# Antibody Fv mutations against a bacterial single-strand binding protein

The site on this bacterial single-strand binding protein is crowded with carboxylates, interspersed with lysines and a little nonpolar surface. Charged groups are costly to take out of water, so a binder has to offer them hydrogen bonds or opposite charges while also fitting the hydrophobic side chains among them. All structures and binding effects described here are predicted by computation and have not been measured.

Target sequence: MKQEMMNINANLVAEPIFSSFEKDGETVEVVNFALVKKYGKGKEYINCAAYGEKVETAKDFVKGDLIHIFGYFKEREKDGKTYKNFLVKSYNKIEKKENKEEE

Starting Fv: VH: QVQLVQSGAEVKKPGASVKVSCKASGYTFTFFPMHWVRQAPGQGLEWMGRILPEEGNTKYAPRLQDRVTMTRDTSTSTVYMELSSLRSEDTAVYYCARTGDFALAYWGQGTTVTVSS VL: DVVMTQSPLSLPVTLGQPASISCKSSQSLPRKNGKIFLNWFQQRPGQSPRRLIYWASKRDSGVPDRFSGSGSGTDFTLKISRVEAEDVGVYYCMQDSGPVGTFGQGTRLEIK

The predicted pose of the binder on its target:
Amino acid sequence: MKQEMMNINANLVAEPIFSSFEKDGETVEVVNFALVKKYGKGKEYINCAAYGEKVETAKDFVKGDLIHIFGYFKEREKDGKTYKNFLVKSYNKIEKKENKEEE
Amino acid sequence: QVQLVQSGAEVKKPGASVKVSCKASGYTFTFFPMHWVRQAPGQGLEWMGRILPEEGNTKYAPRLQDRVTMTRDTSTSTVYMELSSLRSEDTAVYYCARTGDFALAYWGQGTTVTVSS
Amino acid sequence: DVVMTQSPLSLPVTLGQPASISCKSSQSLPRKNGKIFLNWFQQRPGQSPRRLIYWASKRDSGVPDRFSGSGSGTDFTLKISRVEAEDVGVYYCMQDSGPVGTFGQGTRLEIK
Repeated sequence: MKQEMMNINANLVAEPIFSSFEKDGETVEVVNFALVKKYGKGKEYINCAAYGEKVETAKDFVKGDLIHIFGYFKEREKDGKTYKNFLVKSYNKIEKKENKEEE
Repeated sequence: QVQLVQSGAEVKKPGASVKVSCKASGYTFTFFPMHWVRQAPGQGLEWMGRILPEEGNTKYAPRLQDRVTMTRDTSTSTVYMELSSLRSEDTAVYYCARTGDFALAYWGQGTTVTVSS
Repeated sequence: DVVMTQSPLSLPVTLGQPASISCKSSQSLPRKNGKIFLNWFQQRPGQSPRRLIYWASKRDSGVPDRFSGSGSGTDFTLKISRVEAEDVGVYYCMQDSGPVGTFGQGTRLEIK
């Protein structure tokens, strides 16, 4: 199944959760975090996962940070219900007062 | 078995640049951050920065960010640290180190850089 | 930057006696899923640093159980229950809970 890559800006709900698991004899690091995006009168919660080296980016995230994520949604079914997770390919904290970049 | 093997000792003049390499083996190179830490003679450890080998994304210590550049070559599983505009206080042993369990865990053997006139 | 302050900076210890090293951070270190990114390293003379403790209290593989770490917030401690001759070296704490990692100044442990 092809997945459409998306860019989303949303705010961090709580501090990220860092964990790891074993796959094929190798440790894989993972970070999980939830974002919230408000529009109109509604809210949308986005459950995110990032793997491997990219977990490092989340170490300085704090609740309320504006986060840009790039990746795709992956659906899972359990007990007749569909759950969605956003698989992060890249992401960054959006700084409120960004220092000028010198090129 | 994780191994980090660094390039050999360097002697440099003030104002020059140095580029130290760190070749990784025994794991998937693009799965973990690589950090650089230095230690001047008789001094403690100073964190210099880190690189994410897959994308090349970097973060540097603010004190050094104008002079340090970290790069990698994924085809050789090697990271590089370049320090420019060298001064005598840059004389140090330079270490690469990889994380495990989200903390520095595996260290290279160190590369001595001596800056003298 | 988070400043890490170790005490004492020099620690002479009689062989077989306990040793205790304090590390204090300038800011409270956050707990993330029960983990505090506070680490302890040992550097024996002429060697690269070796990780002893991560997550404030978790002993690394192959580290003797006479080493233990504890603490939270701003106050952290490394303890050696019975110092052995091989424990001579410099001990560093490090925080890595944000974009910039920082080390303490180091504590030199010597046998008197």

Numbering is sequential along each chain, and VH and VL denote the binder's heavy and light variable domains. On the target, the site takes in a helix carrying Glu53, Lys54, Val55, Glu56 and Lys59, strands carrying Phe18, Ser19, Glu26 and Glu29, and adjoining loops. Each trial is built on the running best, initially the starting Fv, and compared with it.

## Trial 1: VH Phe32Tyr and VH Leu52Tyr

Incorporating VH Phe32Tyr and VH Leu52Tyr is predicted to reduce affinity sharply. In the running best, VH Phe32 in CDR-H1 rests against target Glu29, and VH Leu52 in CDR-H2 lies on target Glu53 and Glu56. The variant cannot be placed reliably on the target, so its contacts are unknown. The added hydroxyl at VH 32 or the bulkier ring at VH 52 may crowd these glutamates, but the effects cannot be separated. Neither mutation is kept.

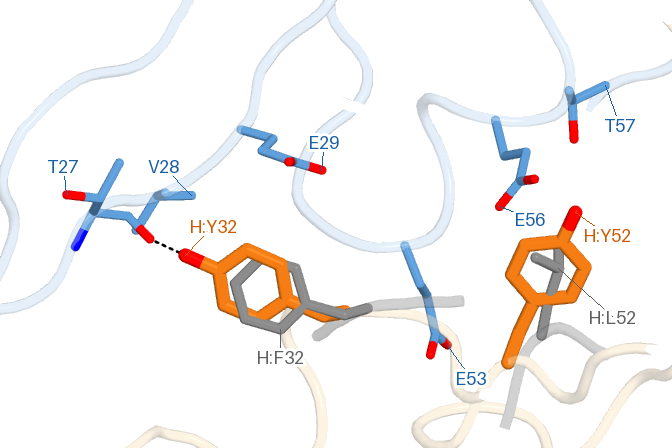
VH Leu52Tyr and VH Phe32Tyr near target Glu29, Glu53 and Glu56, with old side chains in gray, new ones in orange and target residues in blue. The close-ups each come from a single predicted structure, whose polar contacts are dashed; the text counts only contacts that most of the models share.

## Trial 2: VH Leu52Tyr and VL Lys32Asn

The variant with VH Leu52Tyr and VL Lys32Asn is expected to bind far less strongly. VL Lys32 in CDR-L1 lies along target Glu15 and Phe18 and hydrogen-bonds to the backbone of target Lys59, a reach that asparagine probably lacks. No dependable complex emerges. Tyrosine at VH 52 is shared with trial 1, which makes it a suspect without isolating it. Both mutations are dropped.

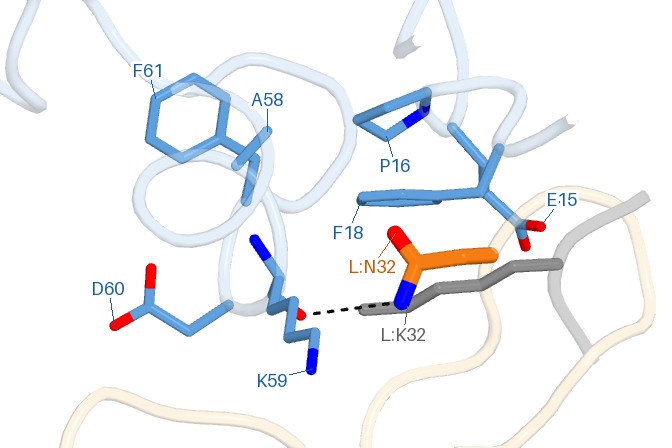
VL Lys32Asn with target Glu15, Phe18, Lys59 and Phe61.

## Trial 3: VH Phe102Trp and VL Ser97Thr

After VH Phe102Trp and VL Ser97Thr, the modelled interface is much less stable. VH Phe102 in CDR-H3 nestles among target Phe18, Ser19, Glu29 and Val55, while its backbone hydrogen-bonds to target Glu29 and Lys59. VL Ser97 in CDR-L3 only grazes target Lys59 and Asp60. An oversized indole is a plausible cause, although the variant's binding geometry is uncertain and the threonine may contribute. The running best stands.

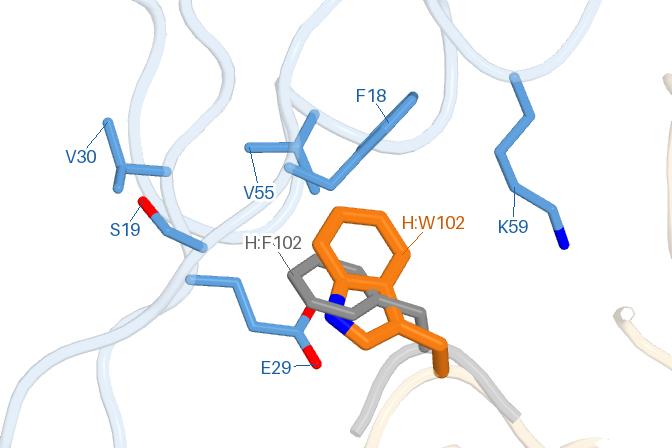
VH Phe102Trp among target Phe18, Ser19, Glu29, Val55 and Lys59.

## Trial 4: VH Arg50Asn and VL Arg31Lys

As a result of VH Arg50Asn and VL Arg31Lys, predicted affinity falls steeply. VH Arg50 in CDR-H2 leans on target Glu56, whereas VL Arg31 in CDR-L1 hardly reaches target Glu15. Lysine preserves the VL charge, but asparagine removes both length and positive charge beside an acidic helix. That may be the costlier change, though there is no trustworthy structure or single mutant to confirm it. Neither is retained.

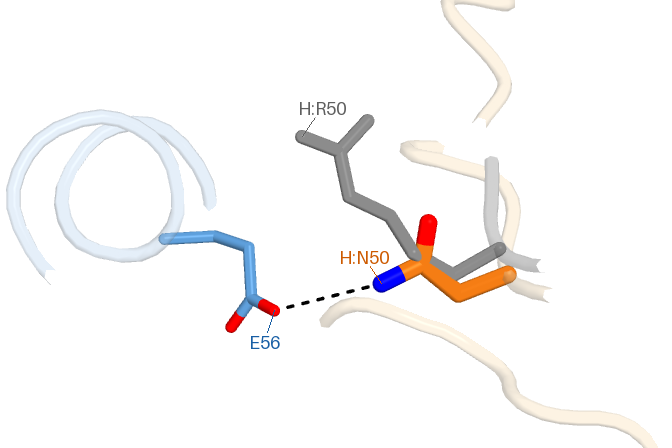
VH Arg50Asn beside target Glu56.

## Trial 5: VH Asp101Arg

With VH Asp101Arg, the binder ends up binding far worse in the prediction. VH Asp101 in CDR-H3 hydrogen-bonds to target Glu29 through its backbone. Arginine would seem to complement that glutamate, yet the variant finds no well-defined binding mode. The larger, oppositely charged side chain may disturb the loop that presents VH Phe102. Aspartate stays.

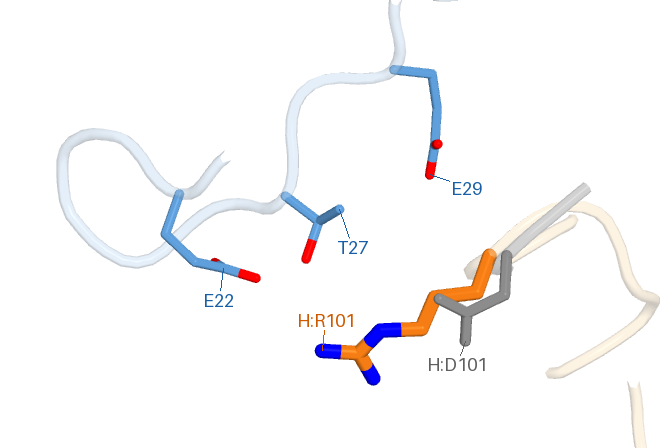
VH Asp101Arg with target Glu22, Thr27 and Glu29.

## Trial 6: VH Glu54Gly

Incorporating VH Glu54Gly is predicted to boost affinity. VH Glu54 in CDR-H2 forms a salt bridge with target Lys54, but it also presses against target Glu53, bringing negative charges together. Glycine gives up these side-chain contacts and keeps the backbone hydrogen bond to target Glu53. Relief of the repulsion apparently outweighs the lost salt bridge. This variant becomes the running best.

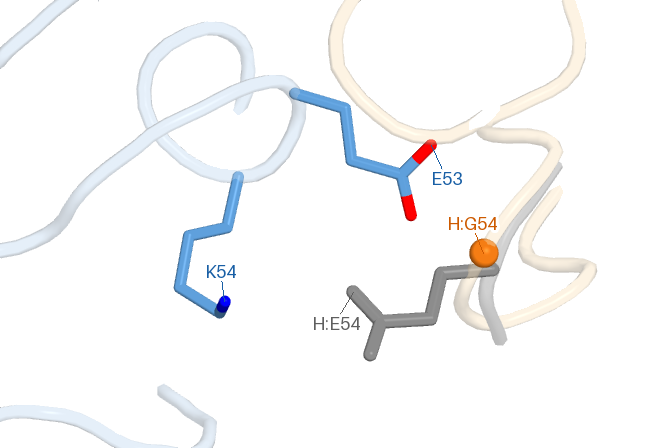
VH Glu54Gly beside target Glu53 and Lys54.

## Trial 7: VL Phe37Ala

The VL Phe37Ala variant is expected to bind about as strongly as the running best. The CDR-L1 ring touches target Phe18 and Lys59, whereas alanine makes no lasting contact. Backbone hydrogen bonds from VH Asp101 to target Glu29 and from VH Phe102 to target Lys59 also disappear. VL Asn33 gains a bond to the backbone of target Phe18, which may partly compensate. The mutation is not carried forward.

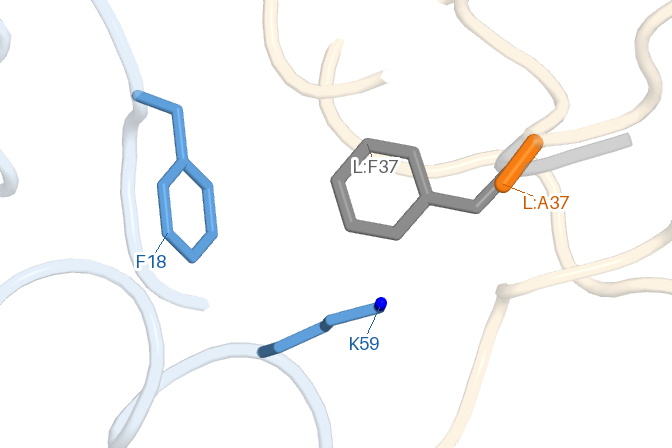
VL Phe37Ala with target Phe18 and Lys59.

## Trial 8: VH Thr28Arg and VH Phe102Met

After VH Thr28Arg and VH Phe102Met, the computed interface is less stable. In CDR-H1, arginine keeps the backbone hydrogen bond to target Glu26 but replaces threonine's side-chain bond with packing, and VH Phe31 loses contact with that glutamate.

Methionine at VH 102 still meets target Phe18 and Val55. It trades packing on target Ser19 and Glu29 for packing on Lys59, and its backbone gains a bond to target Glu29. VH Asp101 now has its negative charge close to that same glutamate. Either mutation could be responsible, and both are dropped.

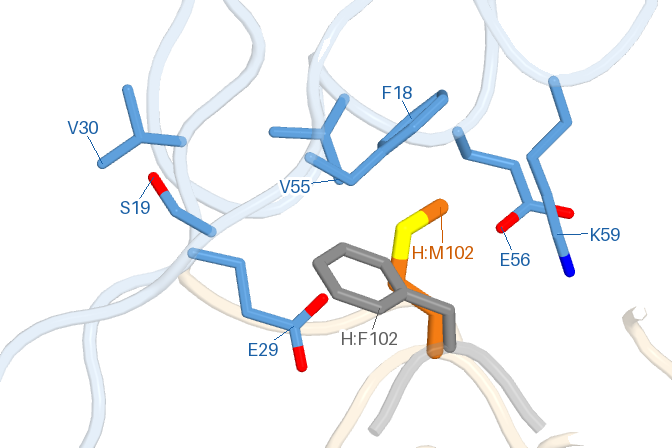
VH Phe102Met among target Phe18, Ser19, Glu29, Val55 and Lys59.

## Trial 9: VH Ala103Thr and VL Leu38Phe

As a result of VH Ala103Thr and VL Leu38Phe, predicted affinity increases. Neither position holds a steady contact with the target before or after, so contacts do not explain the gain. They adjoin VH Phe102 in CDR-H3 and VL Phe37 in CDR-L1, and larger side chains might brace those loops. Both enter the running best, with their separate contributions unknown.

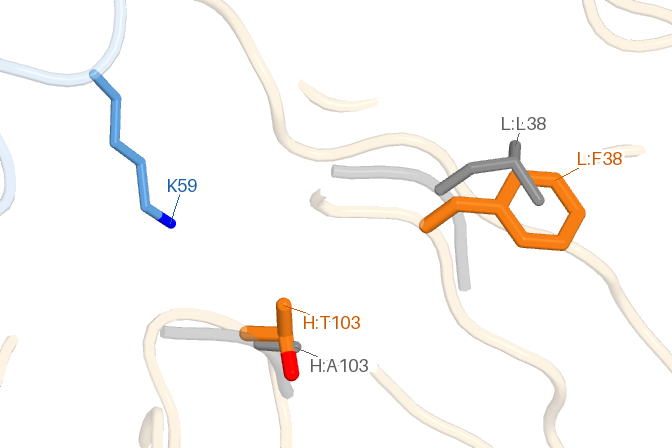
VH Ala103Thr and VL Leu38Phe with target Lys59.

## Trial 10: VH Glu55Asn

With VH Glu55Asn, the modelled binder ends up binding far worse. VH Glu55 in CDR-H2 hydrogen-bonds through its backbone to target Glu53. The variant docks differently, with the asparagine against target Ile17 and bonded to the backbone of target Phe18. These contacts belong to another arrangement and do not add to the existing interface. Glutamate may help hold CDR-H2 at the helix, and it is retained.

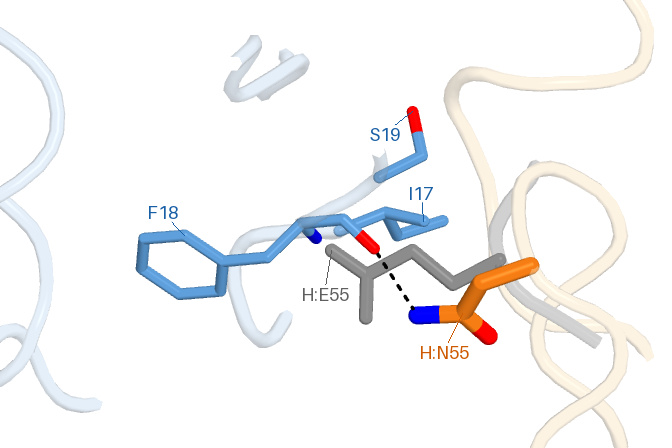
VH Glu55Asn near target Ile17, Phe18 and Ser19, with the old binder laid onto the new pose.

## Trial 11: VH Pro33His

Incorporating VH Pro33His is predicted to reduce affinity greatly. VH Pro33 in CDR-H1 fits against target Glu53 and Glu56, and no convincing complex is found with histidine. Proline is compact and restrains the backbone, so its replacement could both crowd the helix and loosen the loop. The running best is unchanged.

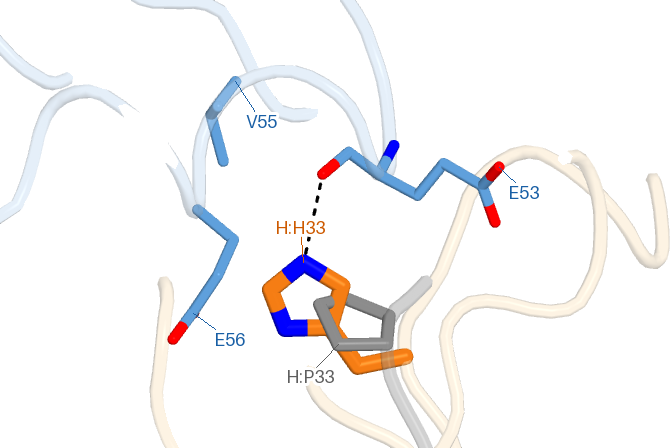
VH Pro33His with target Glu53, Val55 and Glu56.

## Trial 12: VH Leu104Ile

The VH Leu104Ile variant is expected to bind more strongly. Neither side chain makes a persistent contact with the target, so the effect is presumably indirect. Isoleucine branches closer to the backbone and might favor a CDR-H3 shape that suits the site. The mutation joins the running best.

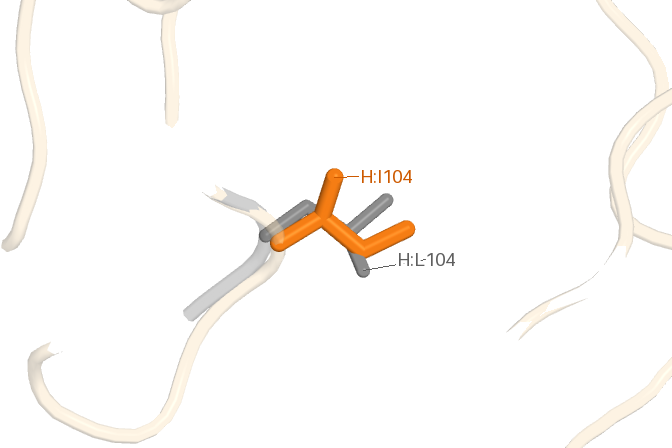
VH Leu104Ile, with no target residue near enough to be drawn.

## Trial 13: VH Phe102Met

After VH Phe102Met alone, the modelled interface is less stable. Methionine preserves contact with target Phe18 and Val55 and the backbone bond to target Lys59. It loses the packing on target Ser19 and Glu29 and the backbone bond to the latter, while VL Lys32 comes away from target Phe18. A flexible chain seems to fill this space less well than a flat ring, which may also bear on trial 8. Phenylalanine stays.

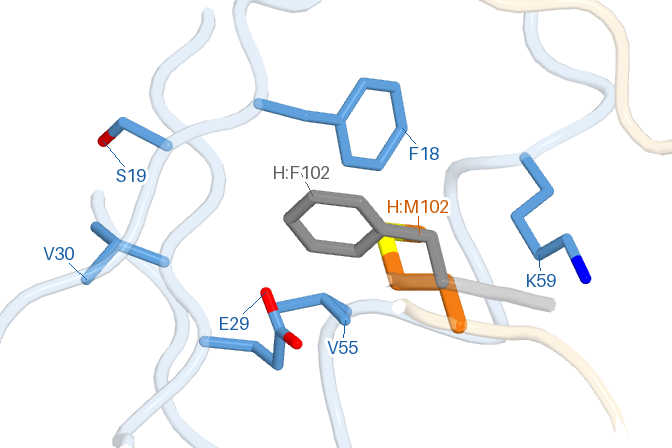
VH Phe102Met with target Phe18, Ser19, Glu29, Val30, Val55 and Lys59.

## Trial 14: VH Phe102Ile

As a result of VH Phe102Ile, computed affinity decreases. Isoleucine touches target Phe18, Glu29, Val55 and Lys59, but the contact with target Ser19 and the backbone bond to target Glu29 are gone. Nearby, VH Phe32 leaves target Glu29 and VH Phe31 picks up target Val28. Hydrophobicity alone appears insufficient without the ring's shape, and the mutation is dropped.

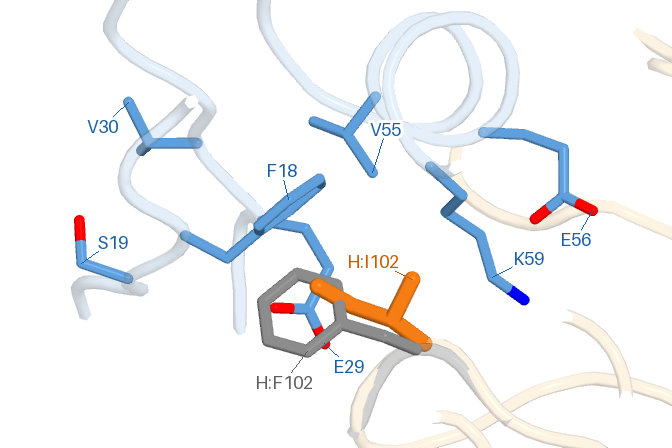
VH Phe102Ile among target Phe18, Ser19, Glu29, Val55 and Lys59.

## Trial 15: VL Gly98Asn

With VL Gly98Asn, the binder is predicted to bind about as well as before. VL Gly98 in CDR-L3 only brushes target Asp60, and asparagine forms no stable contact. VH Glu55 stops packing against target Lys54, at little apparent cost. VL 98 seems peripheral, and the mutation is not kept.

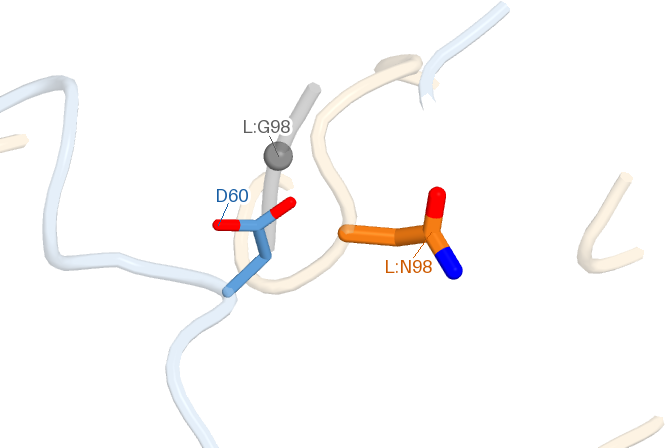
VL Gly98Asn near target Asp60.

## The overall best design

The best design is the trial 12 variant, which carries VH Glu54Gly, VH Ala103Thr, VH Leu104Ile and VL Leu38Phe. It is predicted to bind far better than the starting Fv, and its interface is modelled with confidence.

Final Fv: VH: QVQLVQSGAEVKKPGASVKVSCKASGYTFTFFPMHWVRQAPGQGLEWMGRILPGEGNTKYAPRLQDRVTMTRDTSTSTVYMELSSLRSEDTAVYYCARTGDFTIAYWGQGTTVTVSS VL: DVVMTQSPLSLPVTLGQPASISCKSSQSLPRKNGKIFFNWFQQRPGQSPRRLIYWASKRDSGVPDRFSGSGSGTDFTLKISRVEAEDVGVYYCMQDSGPVGTFGQGTRLEIK

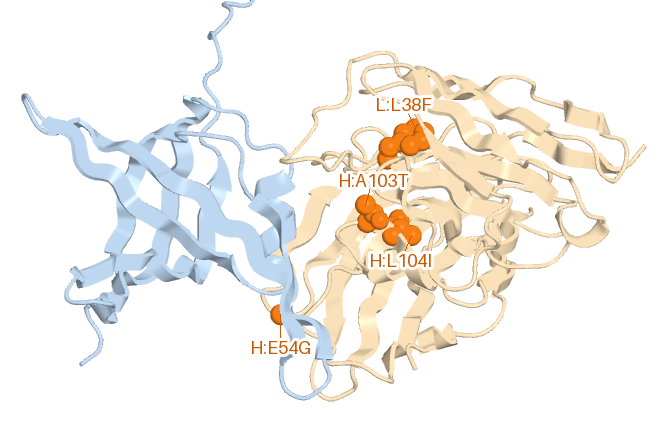
The whole final complex, with the target in pale blue, the binder in pale orange and the side chains that differ from the start as orange spheres.

## What this target wants from a binder

The predictions favor phenylalanine at VH 102, set among target Phe18, Ser19, Glu29 and Val55, with aspartate beside it at VH 101. Methionine and isoleucine are poorer substitutes for the ring. Residues without steady target contacts also matter, with VH Ile104 and the pair VH Thr103 and VL Phe38 preferred.

At the target helix, the predictions favor compact VH Pro33, glycine at VH 54 beside target Glu53, and VH Glu55, which forms a salt bridge with target Lys54 in the final complex. The light chain adds VL Lys32 against target Phe18 and a salt bridge from VL Asp96 to target Lys59, while VL 37 tolerates alanine and VL 98 asparagine.

The changes most clearly disfavored are VH Pro33His, VH Glu55Asn and VH Asp101Arg. Larger aromatics at VH 32, 52 and 102, and asparagine in place of VH Arg50 or VL Lys32, also call for caution, though they appear only in paired mutations. Despite the acidic surface, making the binder less negative is no general remedy, and each charge has to suit its immediate neighbors.